Designing a minibinder for tubulin polymerization promoting protein

The target was a tubulin polymerization promoting protein from Clupeocephala, possibly a single domain of it.

Target sequence: MLYFSLLTALEEAFRRFAIHGDTRATGKEMHGKNWSKLCKDCGVIDGKSITLTDVDIVFSKVKKKSARNITYDEFKTALAELARKKYKDKTGEERLRN

Starting binder, a three-helix design of 69 residues: ELEEEIRELEKEFSDFEMSFKELKWIVKIMKRALKTVAKENGDSEEVEELIELLDRLERALDKLEEEQQ

Co-folded model of the target and the binder:
């Protein structure tokens, strides 16, 4: 029986998908191929506000200069940026304590 | 219980200033990622528990988002 907090669950989901389909992966970092697959299969690329180009650019932005993989922290940054792009008209209002 | 974990999620993403709607979207994406893993690699008890937790968190975030409107 595993004890899961939200943070553990999100990081474990990242690790499991990073290994998915890549026998060389350890799960500590996600290769760009797996990132693209996640974005396609899980609905990040929605045919509306977020395109394959958008997710490719974000990957290149968050990764280290010469790397082909992203860490969990870099993955979180990438999703946060894409989430803001998806919901940009609501960000200021929902962040304020009104 | 889940309200406390949502507060921790908000704190974890505080550097990004995420809304409940944005957090819910992220949770939904990760839940779908785990479902893909389970479908292609076969279910495990651990993967099913993670999916259930994320599903509960998604529902709690949806309720909190509704309460703010």
């Amino acid at each position: 029986m595993l004890y899961f907090s939200l943070l553990t669950a999100l990081e474990e989901a990242f690790r499991r998908f990073a290994i998915h389909g890549d026998t060389r992966a350890t799960g500590k970092e996600m290769h760009g191929k797996n990132w693209s697959k996640l974005c396609k299969d899980c609905g990040v690329i929605d045919g509306k506000s977020i395109t394959l180009t958008d997710v490719d650019i974000v990957f290149s932005k968050v990764k280290k200069k010469s790397a082909r993989n992203i860490t969990y922290d870099e993955f979180k940054t990438a999703l946060a940026e894409l989430a803001r792009k998806k919901y940009k008209d609501k960000t200021g209002e929902e962040r304020l304590r009104n | 219980e889940l309200e406390e974990e949502i507060r921790e999620l908000e704190k974890e993403f505080s550097d990004f200033e995420m809304s409940f709607k944005e957090l819910k979207w992220i949770v939904k994406i990760m839940k779908r990622a785990l479902k893909t893993v389970a479908k292609e690699n076969g279910d495990s008890e651990e993967v099913e528990e993670l999916i259930e937790l994320l599903d509960r968190l998604e529902r709690a975030l949806d309720k909190l988002e509704e309460e703010q409107q």

The site was largely helical, with target Leu10, Phe17, Phe75, Leu79 and Tyr87 lying among charged residues such as Arg16, Lys76 and Arg84. All structures and binding effects here were computed, and none was measured. Each variant was made from the baseline, the best design up to that point. Residues belong to the binder unless marked as the target's.

1. Glu17Tyr, Trp25Val, Arg32Trp and Leu34Val came together. Trp25 had lain against target Val44, Ile50, Leu82, Ala83, Lys86 and Tyr87, and Arg32 had hydrogen-bonded to the target Cys42 backbone. As a result of these substitutions, much predicted affinity was lost. No reliable pose emerged. Valine could hardly fill a tryptophan's space, though that change was not isolated.

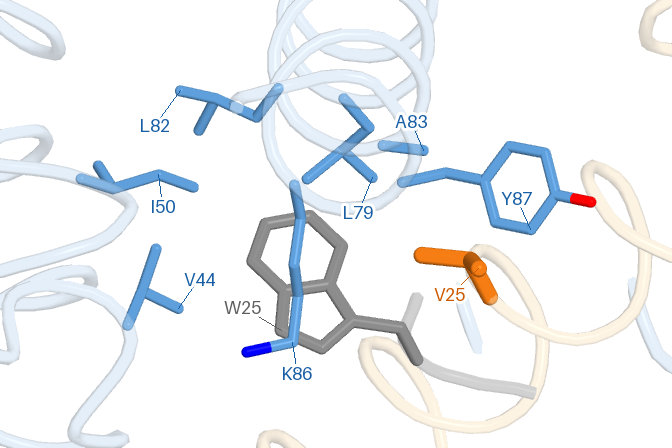
Trp25Val near target Val44, Leu82 and Tyr87, with the old side chain gray, the new one orange and target residues blue. Dashes in these pictures mark polar contacts in a single prediction; some don't hold up in repeat predictions, and the text doesn't count them.

2. Glu49Arg reversed a charge in helix 3 that had rested on target Phe4. The swap left an equally good predicted binder. Arginine found no lasting partner, suggesting that the old contact mattered little.

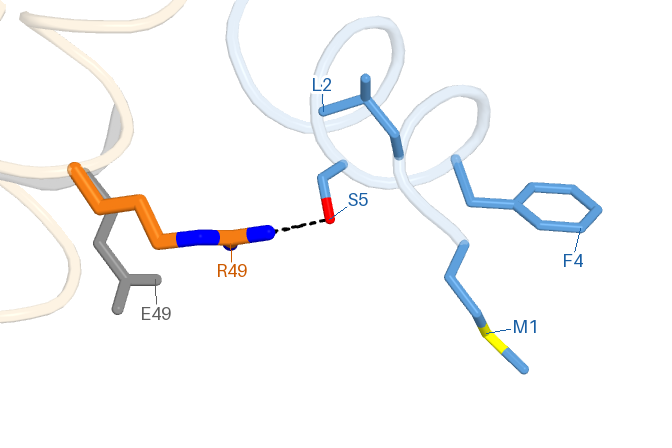
Glu49Arg beside target Leu2 and Phe4.

3. Glu5Lys changed a helix 1 residue that had grazed target Phe4 and Leu6. The modelled binder gripped about as firmly as the baseline. Lysine hydrogen-bonded to the target Phe4 backbone, but exposed bonds often gain little over bonds to water.

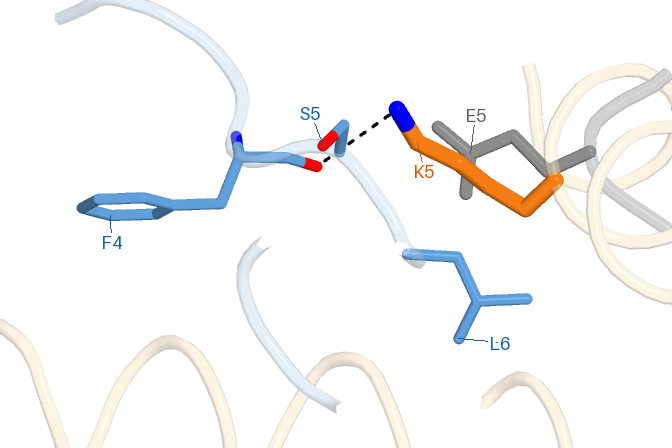
Glu5Lys near target Phe4, Ser5 and Leu6.

4. Glu17Gly, Val37Ile, Glu49Arg and Leu50Tyr were combined. Val37 had touched target Arg16, Phe17 and His20, and Leu50 target Phe4, Ala9 and Glu12. The variant was predicted to keep roughly the baseline's affinity. Ile37 retained its partners and Tyr50 traded target Phe4 for Thr8, while Leu9 and Phe16 lost packing. Gains and losses may have cancelled.

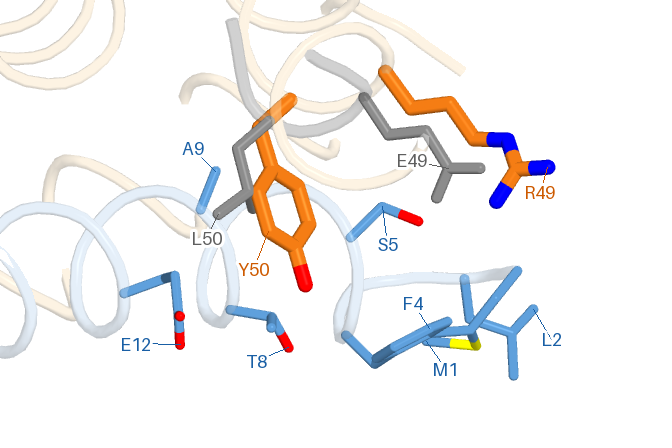
Leu50Tyr and Glu49Arg near target Phe4, Thr8, Ala9 and Glu12.

5. Asp15Glu lengthened a helix 1 side chain that had scarcely reached target Arg84. The variant was expected to bind about as well as the baseline. Glutamate made no steady contact and probably faced solvent.

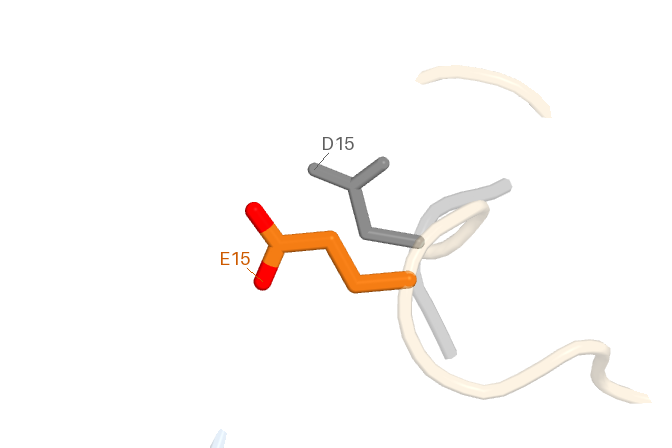
Asp15Glu, with no target residue close enough to draw.

6. Asn41His, Glu46Tyr, Leu54Trp and Leu57Ile came next. Glu46 had formed a salt bridge with target Arg16, Leu57 had touched target Leu6, and the other two had only brushed the surface. Predicted binding was weaker. Trp54 packed on target Leu6, Ala9 and Leu10, and His41 hydrogen-bonded to target His20. However, Val37 and Glu40 lost their packing on that histidine, and Asp43 took over the salt bridge. The added bulk may have shifted the fit.

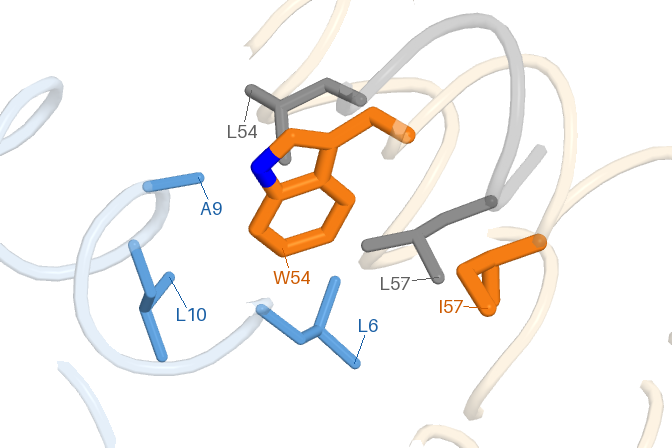
Leu54Trp and Leu57Ile beside target Leu6, Ala9 and Leu10.

7. Lys21Arg, Met30Tyr, Glu40Ala and Glu49Arg were made together. Lys21 had touched target Tyr87, and Met30 target Leu10, Ala13, Phe14 and Phe75. Glu40 had bonded to target His20 and Lys37 while sitting near target Asp41. Predicted affinity was gained, and this variant became the baseline. Tyr30 gave up target Phe14 but reached Leu79 and hydrogen-bonded to Tyr72, plausibly filling this hydrophobic patch better. Ala40 shed both the bonds and a possible repulsion, and Arg21 stayed on target Tyr87. No single substitution could be credited.

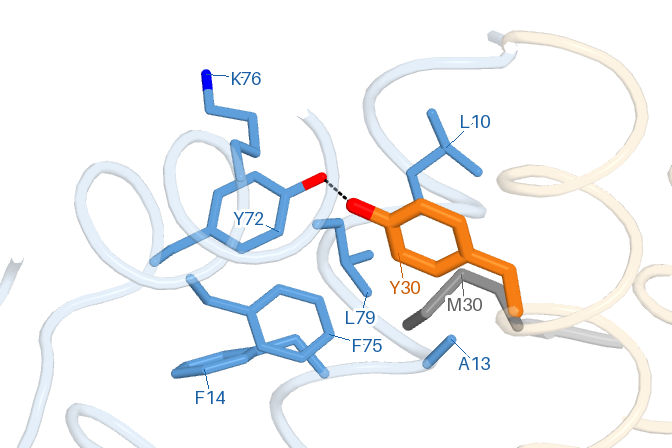
Met30Tyr among target Leu10, Tyr72, Phe75 and Leu79.

8. Arg21Glu reversed a charge that had lain on target Tyr87, close to the positive target Lys90. The swap left a weaker predicted binder, although it removed the like-charge pairing. Glutamate still touched the tyrosine, so the contacts explained little. A long, positive side chain may suit that aromatic ring better.

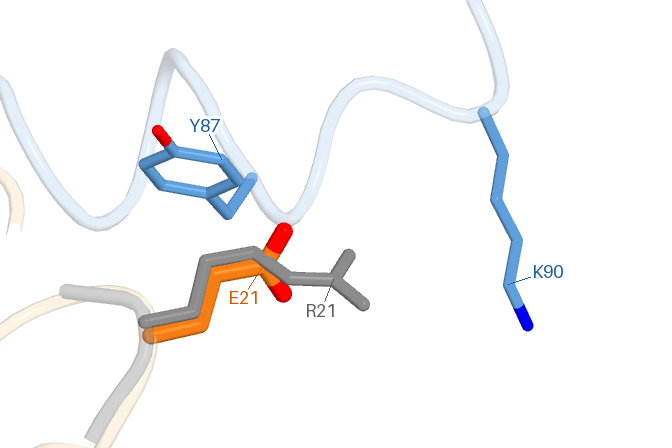
Arg21Glu near target Tyr87 and Lys90.

9. Leu9Gln, Phe16Asp, Ala33Arg and Glu46Gln were combined. Leu9 had packed on target Leu6, Phe16 on target Thr77 and Ala80, and Ala33 on target Phe17, while Glu46 had paired with target Arg16. The modelled binder gripped far less firmly and had no dependable placement. Putting polar or charged groups into nonpolar contacts was a likely cause.

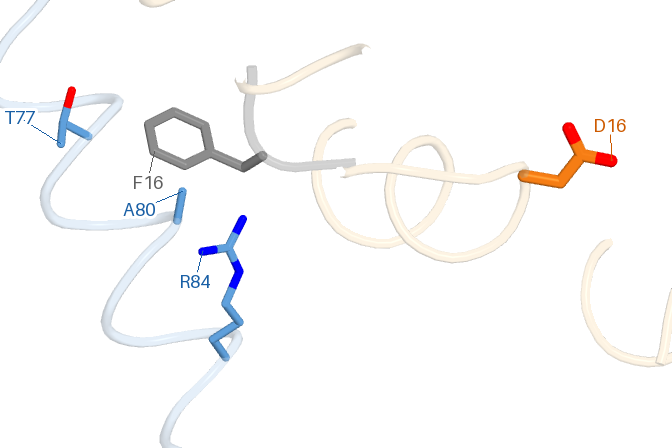
Phe16Asp, laid onto the earlier design's pose, near target Thr77, Ala80 and Arg84.

10. Glu8Leu replaced a helix 1 residue that had skimmed target Ser5, Leu6 and Leu7. The variant was predicted to retain about the same affinity. Leucine only grazed target Leu6, apparently too far out to bury its surface.

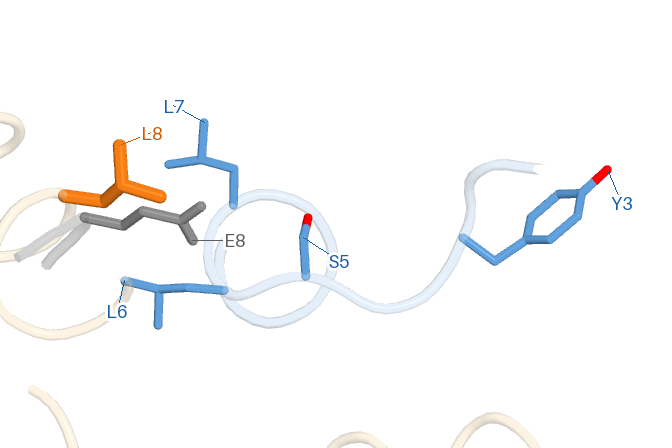
Glu8Leu near target Ser5, Leu6 and Leu7.

11. Glu12Phe, Glu22Phe, Thr36Arg and Asp43Glu came together. Glu12 had formed a salt bridge with target Lys76, Glu22 had lain along target Ala83, Arg84 and Tyr87, and Thr36 had touched target Phe17. The variant was expected to bind far less avidly. The salt bridge vanished, Phe22 touched only target Ala80 and Ala83, and Arg36 moved to target Asp41. Phe16 also lost its backbone hydrogen bond to target Arg84. Rings may have been poor replacements for acids beside these basic residues.

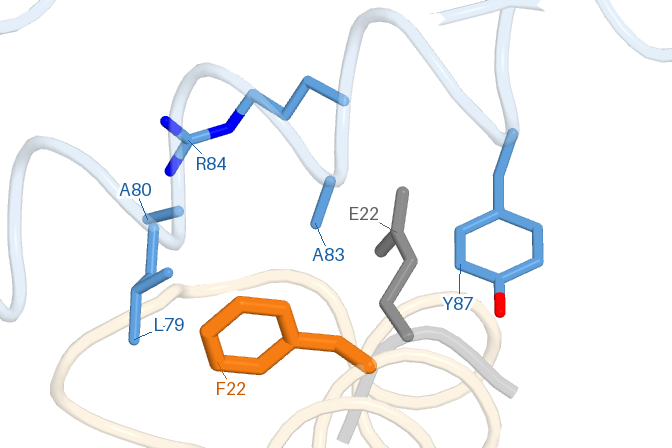
Glu22Phe near target Ala80, Ala83, Arg84 and Tyr87.

12. Leu50Tyr was made alone, at the helix 3 position touching target Phe4, Ala9 and Glu12. Predicted binding was stronger, and this became the baseline. Tyrosine kept those partners and added target Thr8, its ring and hydroxyl probably suiting a partly polar surface. In variant 4, with different accompanying residues, it had missed target Phe4.

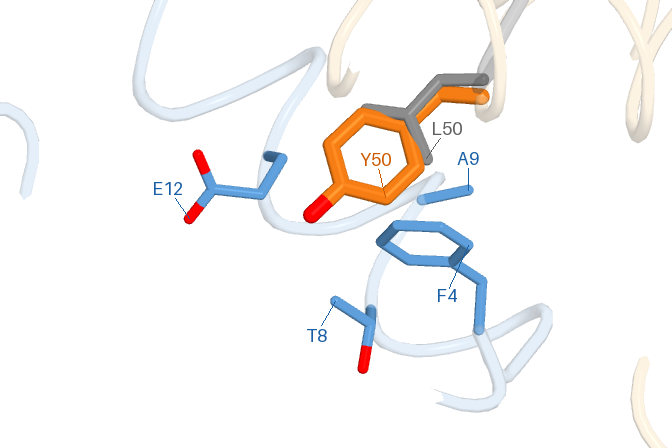
Leu50Tyr against target Phe4, Thr8, Ala9 and Glu12.

13. Tyr30Phe removed the hydroxyl that had bonded to target Tyr72. Predicted affinity was essentially neither gained nor lost. Phenylalanine still packed on target Leu10, Tyr72, Phe75 and Leu79 and also touched Ala13, suggesting that the ring mattered more than the hydrogen bond.

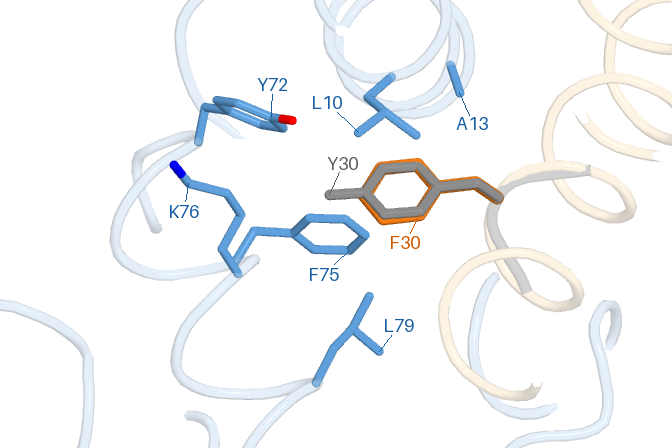
Tyr30Phe among target Leu10, Tyr72, Phe75 and Leu79.

14. Met18Leu altered a loop residue resting on target Ala80. The swap left an equally good predicted binder. Leucine made the same contact, so either nonpolar side chain seemed adequate.

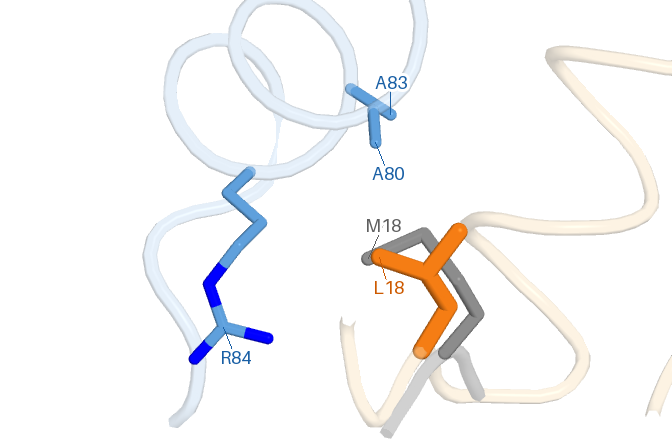
Met18Leu near target Ala80, Ala83 and Arg84.

15. Ile26Thr changed a helix 2 residue that had packed on target Ala83. The modelled binder gripped far less firmly. Threonine touched target Leu79 instead, and the neighbouring Trp25 lost target Ile50. A smaller side chain bearing a hydroxyl probably disturbed the hydrophobic centre of the interface.

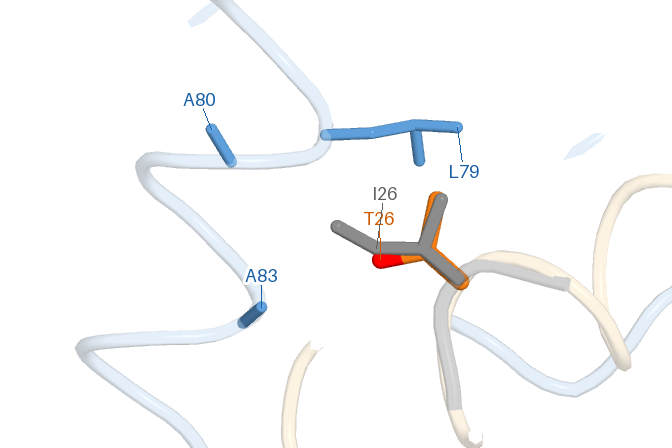
Ile26Thr near target Leu79, Ala80 and Ala83.

16. Leu9Phe, Phe13Ser, Met18Phe and Leu34Met were combined. The old residues had touched target Leu6, Lys76, Ala80 and Ala13, respectively. The variant was predicted to lose much affinity. Phe9 shifted to target Leu7 and Leu10, and Met34 added target Glu12 and Arg16, but Ser13 made no lasting contact and Phe16 lost its backbone bond. Removing the Phe13 ring may have loosened helix 1.

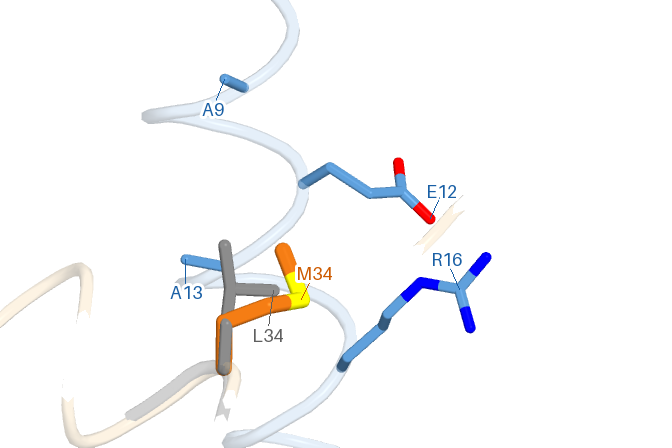
Leu34Met near target Glu12, Ala13 and Arg16.

17. Met18Gln, Ile29Phe, Tyr30Arg and Leu54Tyr came together. Ile29 had fitted against target Cys42 and Val44, and Tyr30 against the patch around target Phe75. The variant was expected to bind far less avidly, and its position on the target was uncertain. Burying a charge at position 30 or crowding position 29 could each have been responsible.

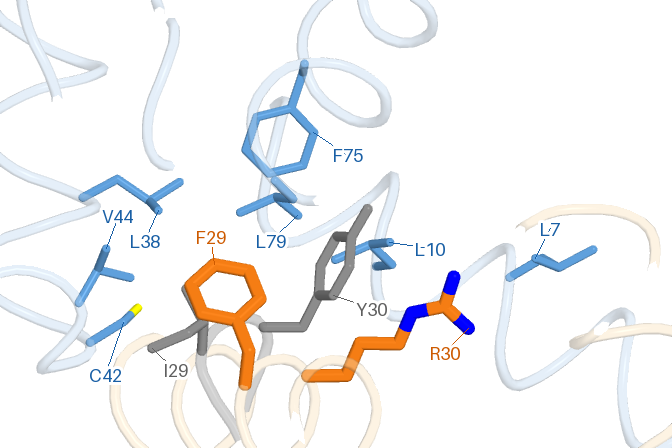
Ile29Phe and Tyr30Arg near target Cys42, Val44, Phe75 and Leu79.

18. Glu8Asp, Phe16Gln, Arg21Lys and Arg32Asp were combined. Phe16 had packed on target Thr77 and Ala80, and both it and Arg32 had made hydrogen bonds, to target Arg84 and Cys42 respectively. Predicted binding was weaker. Both bonds and the target Thr77 contact disappeared, plausibly explaining the loss, while Lys21 remained on target Tyr87.

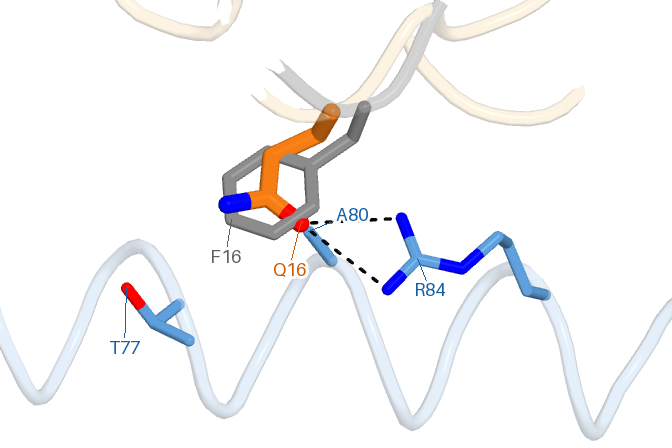
Phe16Gln near target Thr77, Ala80 and Arg84.

The best design was variant 12, carrying Lys21Arg, Met30Tyr, Glu40Ala, Glu49Arg and Leu50Tyr. It was predicted to bind far better than the starting design, with a confidently modelled interface.

Final sequence: ELEEEIRELEKEFSDFEMSFRELKWIVKIYKRALKTVAKANGDSEEVERYIELLDRLERALDKLEEEQQ

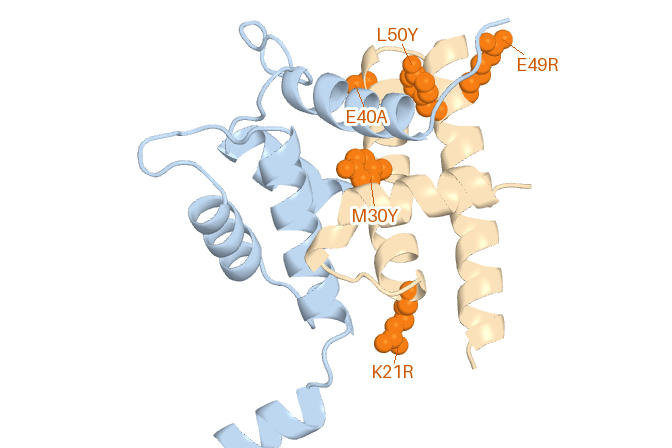
The final complex, with the target pale blue, the binder pale orange and side chains that differ from the start as orange spheres.

The predictions favored a hydrophobic centre on helix 2: Trp25 against target Val44, Leu82 and Tyr87, isoleucines at 26 and 29, and either tyrosine or phenylalanine at 30 against target Leu10, Phe75 and Leu79. Around it, they favored tyrosine over leucine at 50 and arginine over glutamate at 21. They also supported keeping Phe13, Phe16, Arg32 and the acids Glu12 and Glu46, which paired with target Lys76 and Arg16, although these residues, like Trp25 and Ile29, were changed only in groups. The substitutions tried at peripheral positions 5, 8, 15 and 49 made little difference. Above all, the predictions argued against placing small polar or charged side chains in the hydrophobic contacts, or adding bulk at the cost of an existing fit.